This is a computational redesign of a 63-residue minibinder against a bacterial target, the N-terminal domain-containing protein of a type I restriction enzyme R subunit. Such subunits belong to enzymes that cut foreign DNA.

Target sequence: MTQSDIIQTILKDSNYHLDLFHISEIQNLRQRIEGKKTPITYCPIRGKAVQLKPEELIRQLYVERLLNRYHYPRERVRFEHLVNFGREKKRADIVILDKDRADTPYIIVEVKKPKLQDGKAQLRSYCNATGAPIAVWTNGQQISHYHRRDPNYFEDITDIPNADQTLADILSERFTLNTPLSNPHAFACGM
Starting binder sequence: MELTEAEARRLAFRRFRLFLRRNGLDPDDPAVQRGGYQETFETFFSLFEDPEMRAELAAFGRQ

Backbone model:
């Protein structure tokens, strides 16, 4: 356990799991942590230091994935993006913006507390309000990726596209493989 | 002798520049110095309220 002492300390008793993340993502973040009792890192999205509590640690690990595995440029990633619902404004946790349209969500990611199953209806409503075609939901124990076919149908997909891919590339590849899906319409039916 | 606050702040600023470089930021880039730079340093400096961290800062200053 020596190589993850501070990260294990942060996650102690939290029910979040590191096995959602590749060892390189964990190690990249670990080397950027300072402090012992109140550990911090620099958040490249917020442009400032943030304290690493369990949920924030998961969020920063997912940012490592977005920037370094999927290669999304930092300027396309937003935290706490405002979404309008008539009289209310709500904040989507993480948004990846469309490459061609200013301030237009492409992917919406929600990070929820462990063991909670709520927030999938909220994620659906964010996508419907913004037109975002891709949704990611995680509670720290599970991660799910969805393609929004239309307001009522969110199809399970195995992963999101990287910055060099289109959604069409991902969907075309899955379709042509003729691989059975366990539950391709469960998200849309459950919403 | 323990560090004065002025000595601690000076040494913490030297460590802060290393922290920025580990995070892929050039501390001499004017773009990095704009916006939350001072706020980020104050957050970093607050780490040294922890006596263990403060002792490590003093040791850093003797190297």
């Amino acid at each position: 356990m020596t190589q993850s002492d501070i990260i294990q300390t942060i996650l102690k008793d939290s029910n979040y799991h590191l096995d959602l993340f590749h060892i390189s993502e964990i190690q990249n973040l670990r080397q950027r942590i300072e402090g012992k009792k109140t550990p911090i890192t620099y958040c490249p999205i917020r442009g400032k230091a943030v304290q690493l509590k369990p949920e924030e640690l998961i969020r920063q690990l997912y940012v490592e994935r977005l920037l370094n595995r999927y290669h999304y440029p930092r300027e396309r990633v937003r935290f706490e993006h405002l979404v309008n619902f008539g009289r209310e404004k709500k904040r989507a946790d993480i948004v990846i913006l469309d490459k061609d349209r200013a301030d237009t969500p492409y992917i919406i990611v929600e990070v929820k507390k462990p063991k909670l199953q709520d927030g999938k209806a909220q994620l659906r409503s964010y996508c419907n309000a913004t037109g975002a075609p891709i949704a990611v939901w995680t509670n720290g124990q599970q991660i799910s990726h969805y393609h929004r076919r239309d307001p009522n149908y969110f199809e399970d997909i195995t992963d999101i596209p990287n910055a060099d891919q289109t959604l069409a590339d991902i969907l075309s590849e899955r379709f042509t493989l003729n691989t059975p899906l366990s539950n391709p319409h469960a998200f849309a039916c459950g919403m | 002798m323990e560090l004065t606050e002025a000595e601690a702040r000076r040494l913490a600023f030297r460590r802060f520049r290393l922290f920025l470089r580990r995070n892929g930021l050039d501390p001499d880039d004017p773009a990095v110095q704009r916006g939350g730079y001072q706020e980020t340093f104050e957050t970093f400096f607050s780490l040294f309220e922890d006596p263990e961290m403060r002792a490590e800062l003093a040791a850093f200053g003797r190297q």

Every structure here is modelled, and every change in binding is read from a structure prediction model's own confidence in the interface, not from an experiment. Whether any of these proteins really binds is unknown.

The site on the target is a compact patch with mixed chemistry. Q31 and R32 sit on a helix. A loop follows, carrying E34, G35, K36, K37 and T38, then a strand with I40, T41 and Y42. After a turn at R46, a second strand runs from G47 through K48, A49 and V50 to Q51. So the patch offers greasy or aromatic surface (I40, Y42, A49, V50), several positive charges (R32, K36, K37, R46, K48) and one prominent negative charge, E34.

The starting binder meets this patch mainly with helices 1 and 3. On helix 1, R15 and R22 form salt bridges with the target's E34, F19 rests against E34, T41 and Y42, and N23 hydrogen-bonds to R32. On helix 3, T40 and T43 touch A49, while F44 and L47 reach I40 and E34. Near the far end of the binder, D50 lies against K37, M53 touches G35 and K36, and E52 and E56 both pair with K36. Each mutant below is built on the running best, which at first is this starting design.

Introducing F44W is predicted to lower binding to the target, and by a large margin. F44, on helix 3 of the binder, lies against the target's E34 and I40. With tryptophan there, the model no longer settles on a trustworthy placement, so there are no new contacts to read. Tryptophan is also aromatic but bulkier, and the likeliest reason is that this spot lacks room for it. The starting design remains the running best.

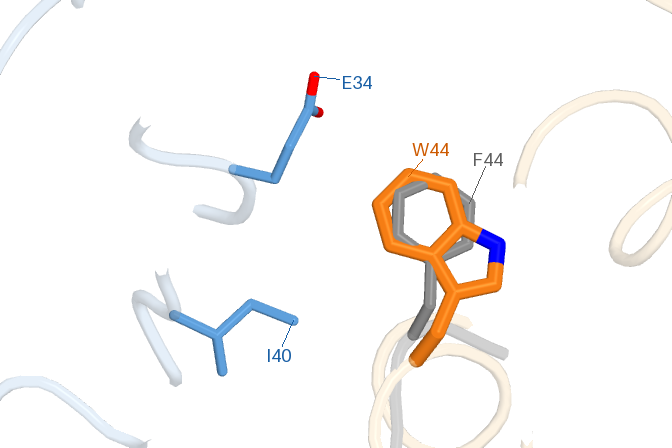
Close-up of F44W, with the old side chain in gray, the new one in orange and the target's E34 and I40 in blue. These views use one predicted model apiece and draw its polar contacts as dashes; the text goes by what most predictions agree on, which may be fewer bonds.

Incorporating F19T is predicted to reduce affinity sharply. F19 sits on helix 1, where its ring covers the target's E34, T41 and Y42. Threonine is much smaller and partly polar, so it probably cannot fill the same space, and the model loses confidence in the whole arrangement. The swap is dropped.

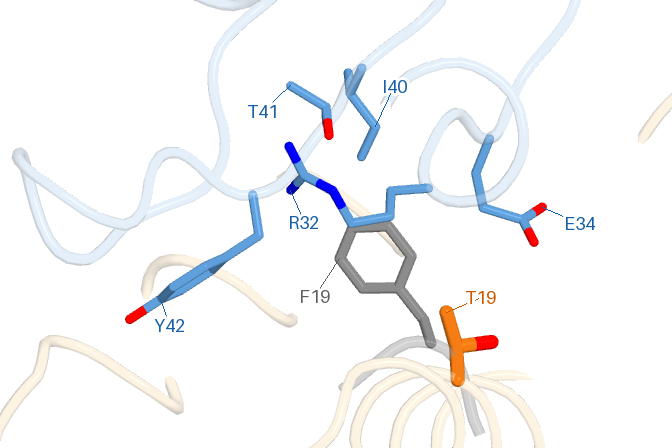
Close-up of F19T, laid onto the earlier design's pose, with the target's R32, E34, I40, T41 and Y42.

Checked in silico, F19D looks like a large binder downgrade. The position is the same, but the swap now replaces a greasy ring with a small negative charge. Once more no dependable pose emerges. Aspartate offers little to Y42 and brings its charge toward E34, which is also negative, so repulsion may add to the loss of bulk. Phenylalanine stays at 19.

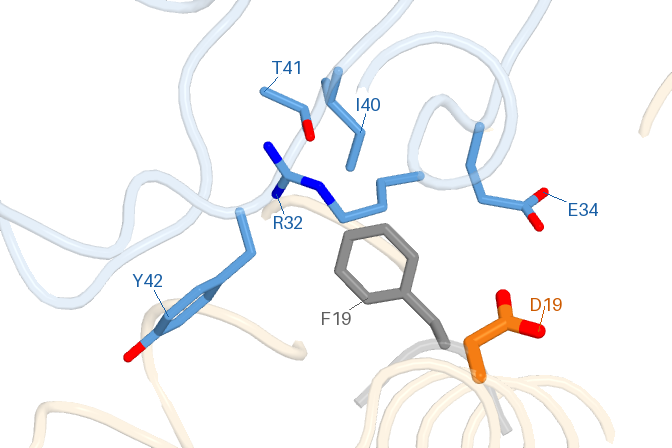
Close-up of F19D, laid onto the earlier design's pose, with the target's R32, E34, I40, T41 and Y42.

The N23A, T40S variant should, by prediction, bind the target more tightly than the running best. On helix 1, N23 gives up its hydrogen bond to the target's R32, and A23 keeps only a contact with Y42. On helix 3, S40 still touches A49 and adds a hydrogen bond to that residue's backbone. L20 of the binder also comes to rest on Y42. The new hydrogen bond is a plausible contributor, but the two swaps arrive together, so neither can claim the gain. Both are carried forward.

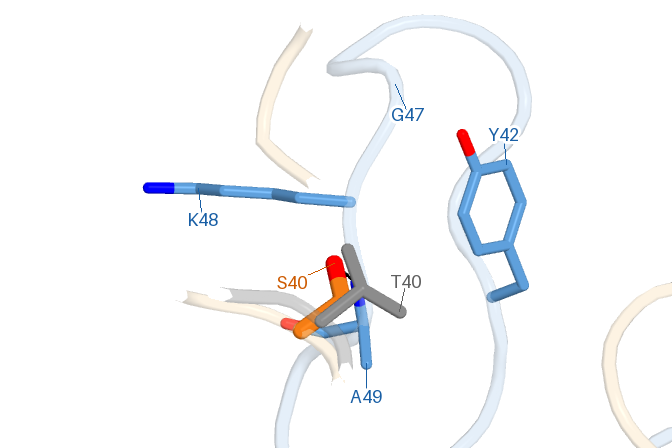
Close-up of T40S, with the target's Y42, G47, K48 and A49.

If L47A is introduced, the predicted verdict for binding is improvement. L47, on helix 3, lies against the target's E34, G35 and I40, and alanine leaves only faint contact there. F44 loses its touch on I40, while T43 gains one on V50. On paper this is mostly a loss of contact, so the contacts alone don't explain the gain. Perhaps a smaller side chain lets the neighbors settle better. A47 joins the running best.

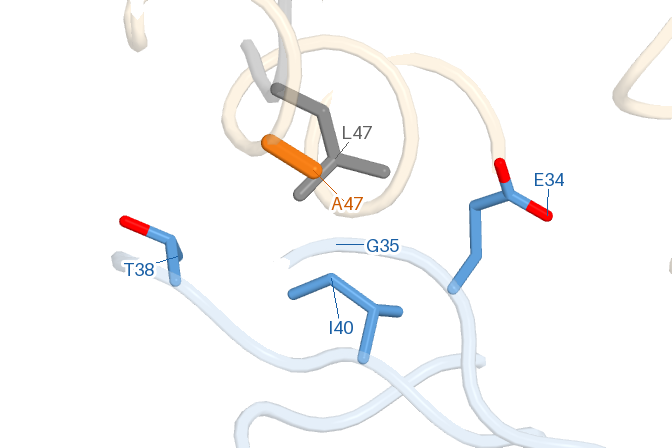
Close-up of L47A, with the target's E34, G35, T38 and I40.

Introducing S46V is predicted to leave binding to the target essentially intact. S46, next door on helix 3, only grazes the target's T38 and I40. Valine makes a firmer contact with T38, yet the prediction hardly moves, which suggests that a little extra greasy surface at this edge counts for little. Serine is kept.

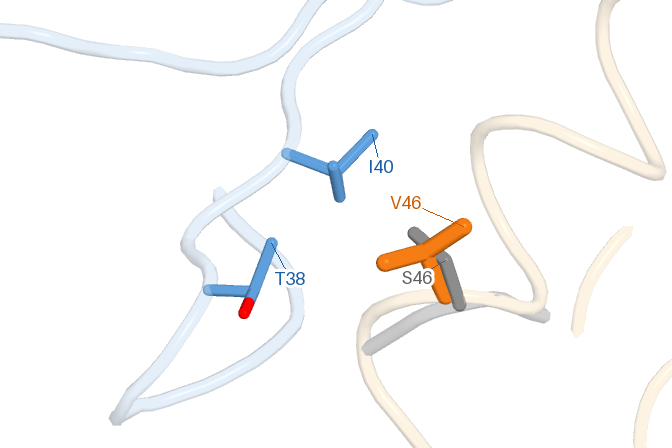
Close-up of S46V, with the target's T38 and I40.

Incorporating G36H is predicted to boost affinity. G36 lies in the loop before helix 3 and has no steady contact with the target. Histidine reaches across to K48 and rests against it. The added contact is the simplest explanation, though replacing a flexible glycine could also help by steadying the loop. H36 is carried forward.

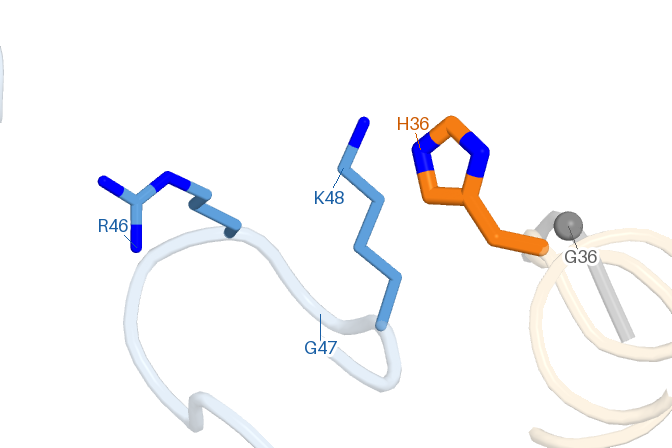
Close-up of G36H, with the target's R46, G47 and K48.

Checked in silico, the pair H36A and S46L looks like a wash. A36 keeps only slight contact with the target's G47 and K48, and L46 touches T38 no more than lightly. If the histidine's contact with K48 were essential, shrinking it should cost something, unless the leucine compensates. The pair can't settle which is true, but it does weaken the case that histidine itself is required. The running best keeps H36 and S46.

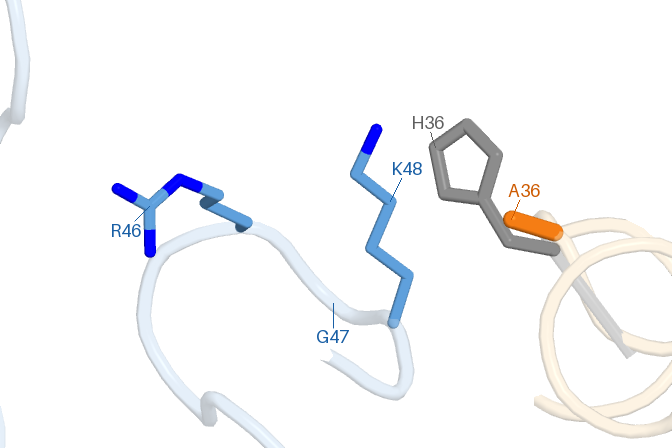
Close-up of H36A, with the target's R46, G47 and K48.

The R15F, L20V variant should, by prediction, bind the target far less tightly than the running best. On helix 1, R15 trades its salt bridge with E34 for mere contact between F15 and that same residue, while V20 still touches Y42. The disturbance spreads: F16, R22 and L25 pick up new contacts on Y42, R32 and R74, but the binder's E39 loses its salt bridge with K48 and T43 loses I40 and A49. The binder seems to have shifted on the surface. An aromatic ring is a poor replacement for a positive charge beside E34, but with two swaps made at once the blame can't be assigned. Neither is kept.

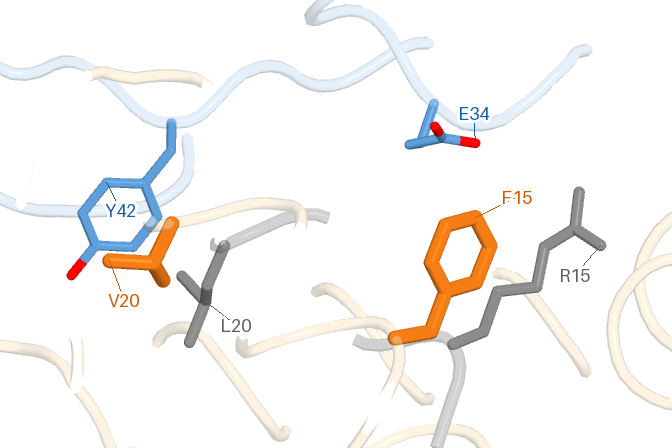
Close-up of R15F and L20V, with the target's E34 and Y42.

If D50T is introduced, the predicted verdict for binding is severe impairment. D50, in the loop after helix 3, hydrogen-bonds to the backbone of the target's K37 and lies against that residue. Threonine keeps only a glancing contact, and M53 loses its hold on G35. Threonine also lacks the negative charge that suits a stretch holding both K36 and K37, a likely part of the cost. Aspartate stays.

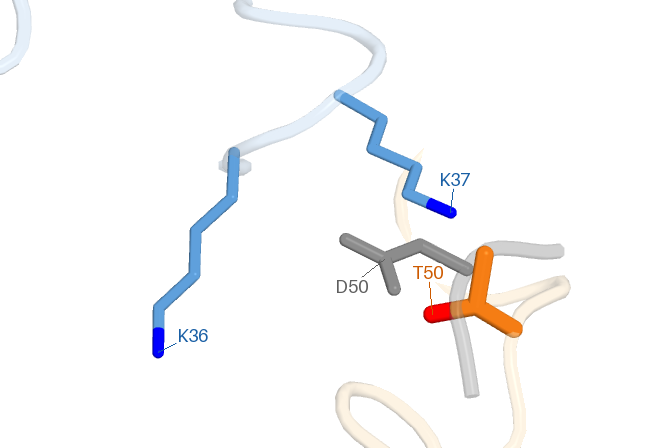
Close-up of D50T, with the target's K36 and K37.

Introducing S40R is predicted to lower binding to the target drastically. S40 is the small helix 3 residue that hydrogen-bonds to the backbone of A49. With arginine in its place, the model finds no placement it trusts. A long, positively charged side chain is probably too big for a spot that has held threonine and serine, and K48 close by is positive too. Serine stays.

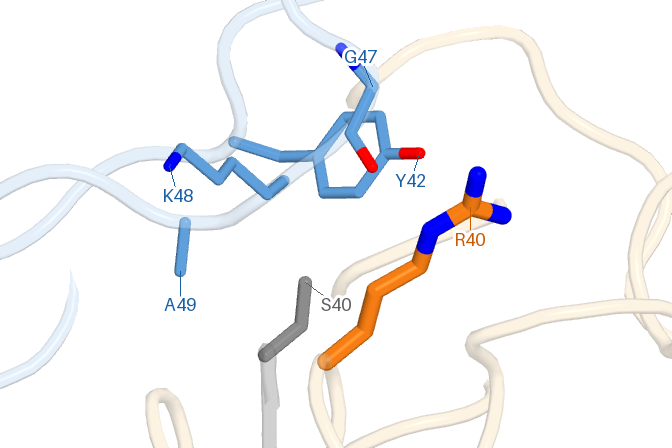
Close-up of S40R, with the target's Y42, G47, K48 and A49.

Incorporating A47I is not predicted to alter affinity noticeably. Isoleucine restores fuller contact with the target's E34, G35 and I40, and F44 regains I40. In exchange, T43 loses I40 and V50, and F48 loses E34. These gains and losses may roughly cancel. The result also complicates the earlier L47A swap: isoleucine is about as large as leucine, so size alone can't be why leucine does less well here. Alanine is retained.

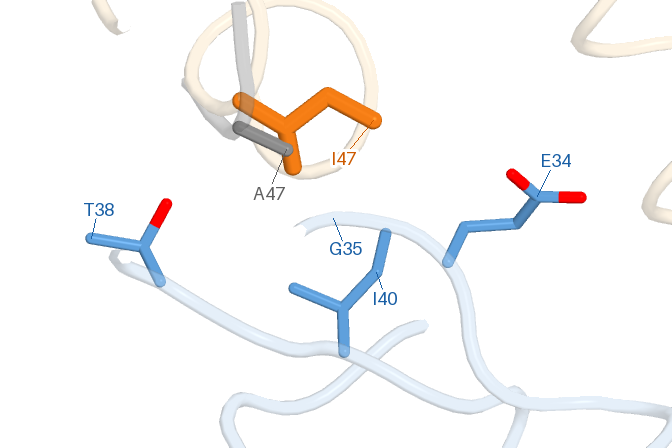
Close-up of A47I, with the target's E34, G35, T38 and I40.

Checked in silico, F48L looks like a binder downgrade, a plain one but not a collapse. F48, near the end of helix 3, rests against the target's E34, and leucine scarcely reaches it. F44 and A47 pick up contacts with I40 and T38, but T43 lets go of I40 and V50. The flat ring probably covers E34 better than leucine's smaller branched chain. Phenylalanine is kept.

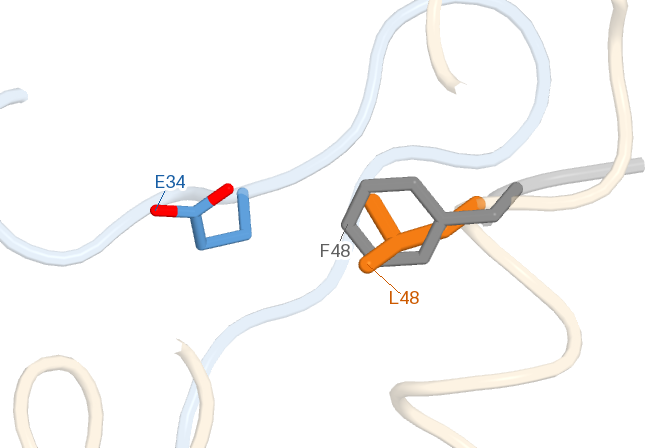
Close-up of F48L, with the target's E34.

The R15K, R22A variant should, by prediction, bind the target about as well as the running best. Both arginines on helix 1 hold salt bridges with E34, and R22 also hydrogen-bonds to the backbone of Q31. K15 makes only slight contact with E34, and A22 only slight contact with R32. F19 gains A49 and M53 gains E34, which may offset the loss, even though the binder's negative E56 now comes near the negative E34. These salt bridges look less vital than they appear, at least when lysine keeps a positive charge at 15. The running best keeps both arginines.

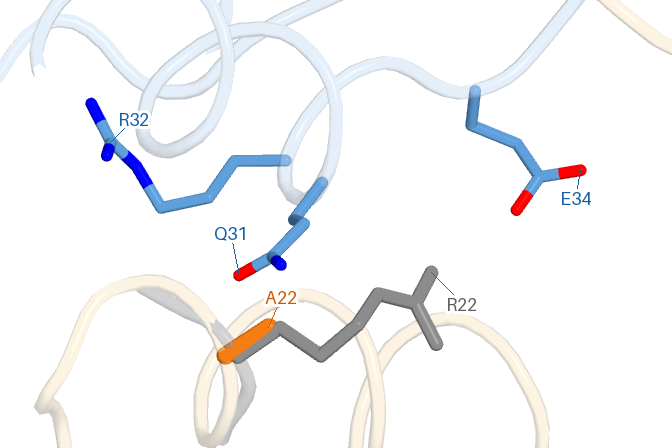
Close-up of R22A, with the target's Q31, R32 and E34.

If F19L is introduced, the predicted verdict for binding is severe impairment. In the running best, F19 touches E34, I40, T41 and Y42. Leucine is still greasy, but it ends up against R32 instead. R22 loses its salt bridge with E34, A23 leaves Y42, and E39 loses K48. Greasiness alone therefore seems insufficient at 19, and the aromatic ring appears to matter. Phenylalanine stays.

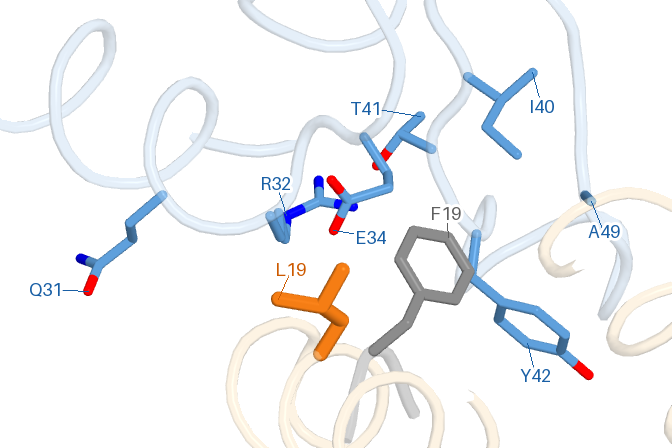
Close-up of F19L, with the target's Q31, R32, E34, I40, T41, Y42 and A49.

Introducing E39R is predicted to lower binding to the target by a wide margin. E39, at the start of helix 3, forms a salt bridge with K48. Arginine reverses the charge and finds no steady partner on the target. Two positive side chains would be expected to repel each other here, which fits the result. Glutamate stays.

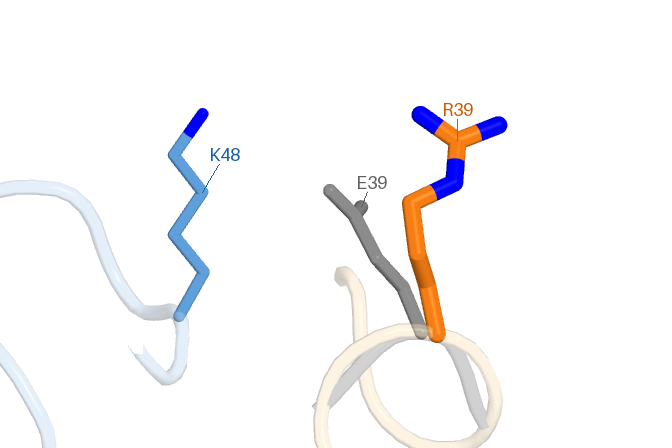
Close-up of E39R, with the target's K48.

The overall best is therefore the starting design with N23A, G36H, T40S and L47A, and it is predicted to bind far better than the start.

Final binder sequence: MELTEAEARRLAFRRFRLFLRRAGLDPDDPAVQRGHYQESFETFFSAFEDPEMRAELAAFGRQ

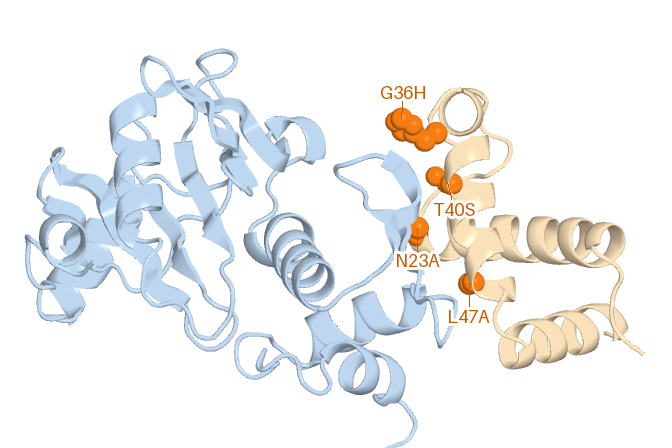
The whole final complex, with the target in pale blue, the binder in pale orange and the side chains that differ from the start as orange spheres.

What does this target want from a binder? Above all, the predictions favor an aromatic anchor on helix 1. Phenylalanine at 19 covers the strand around I40, T41 and Y42, and threonine, aspartate and leucine all fare far worse there. Helix 3 wants phenylalanine at 44 and 48 as well: tryptophan at 44 is strongly disfavored, and leucine at 48 is a clear step down.

Beside A49, position 40 calls for something small. Threonine and serine are both accommodated, serine can hydrogen-bond to the strand's backbone, and arginine is heavily disfavored. Position 47 favors alanine over leucine but tolerates isoleucine, so the lesson there is to test shapes, not simply to add or remove bulk.

The target's lysines favor negative partners. E39 opposite K48 and D50 beside K37 both look important, since the one replacement tried at each is costly. E52 and E56 pair with K36 in the same spirit, though neither is tested. Near E34, positive residues at 15 and 22 make sensible contacts, yet lysine at 15 with alanine at 22 is tolerated, so they seem helpful but not indispensable. Phenylalanine at 15 is best avoided, with the caution that it was only seen alongside L20V.

At the edges there is more freedom. Histidine at 36 improves on glycine, but alanine may do as well, and position 46 accepts serine or valine, and perhaps leucine. The broad advice the predictions favor is to protect the aromatic anchors and the acids facing lysines, keep position 40 small, and explore at the rim.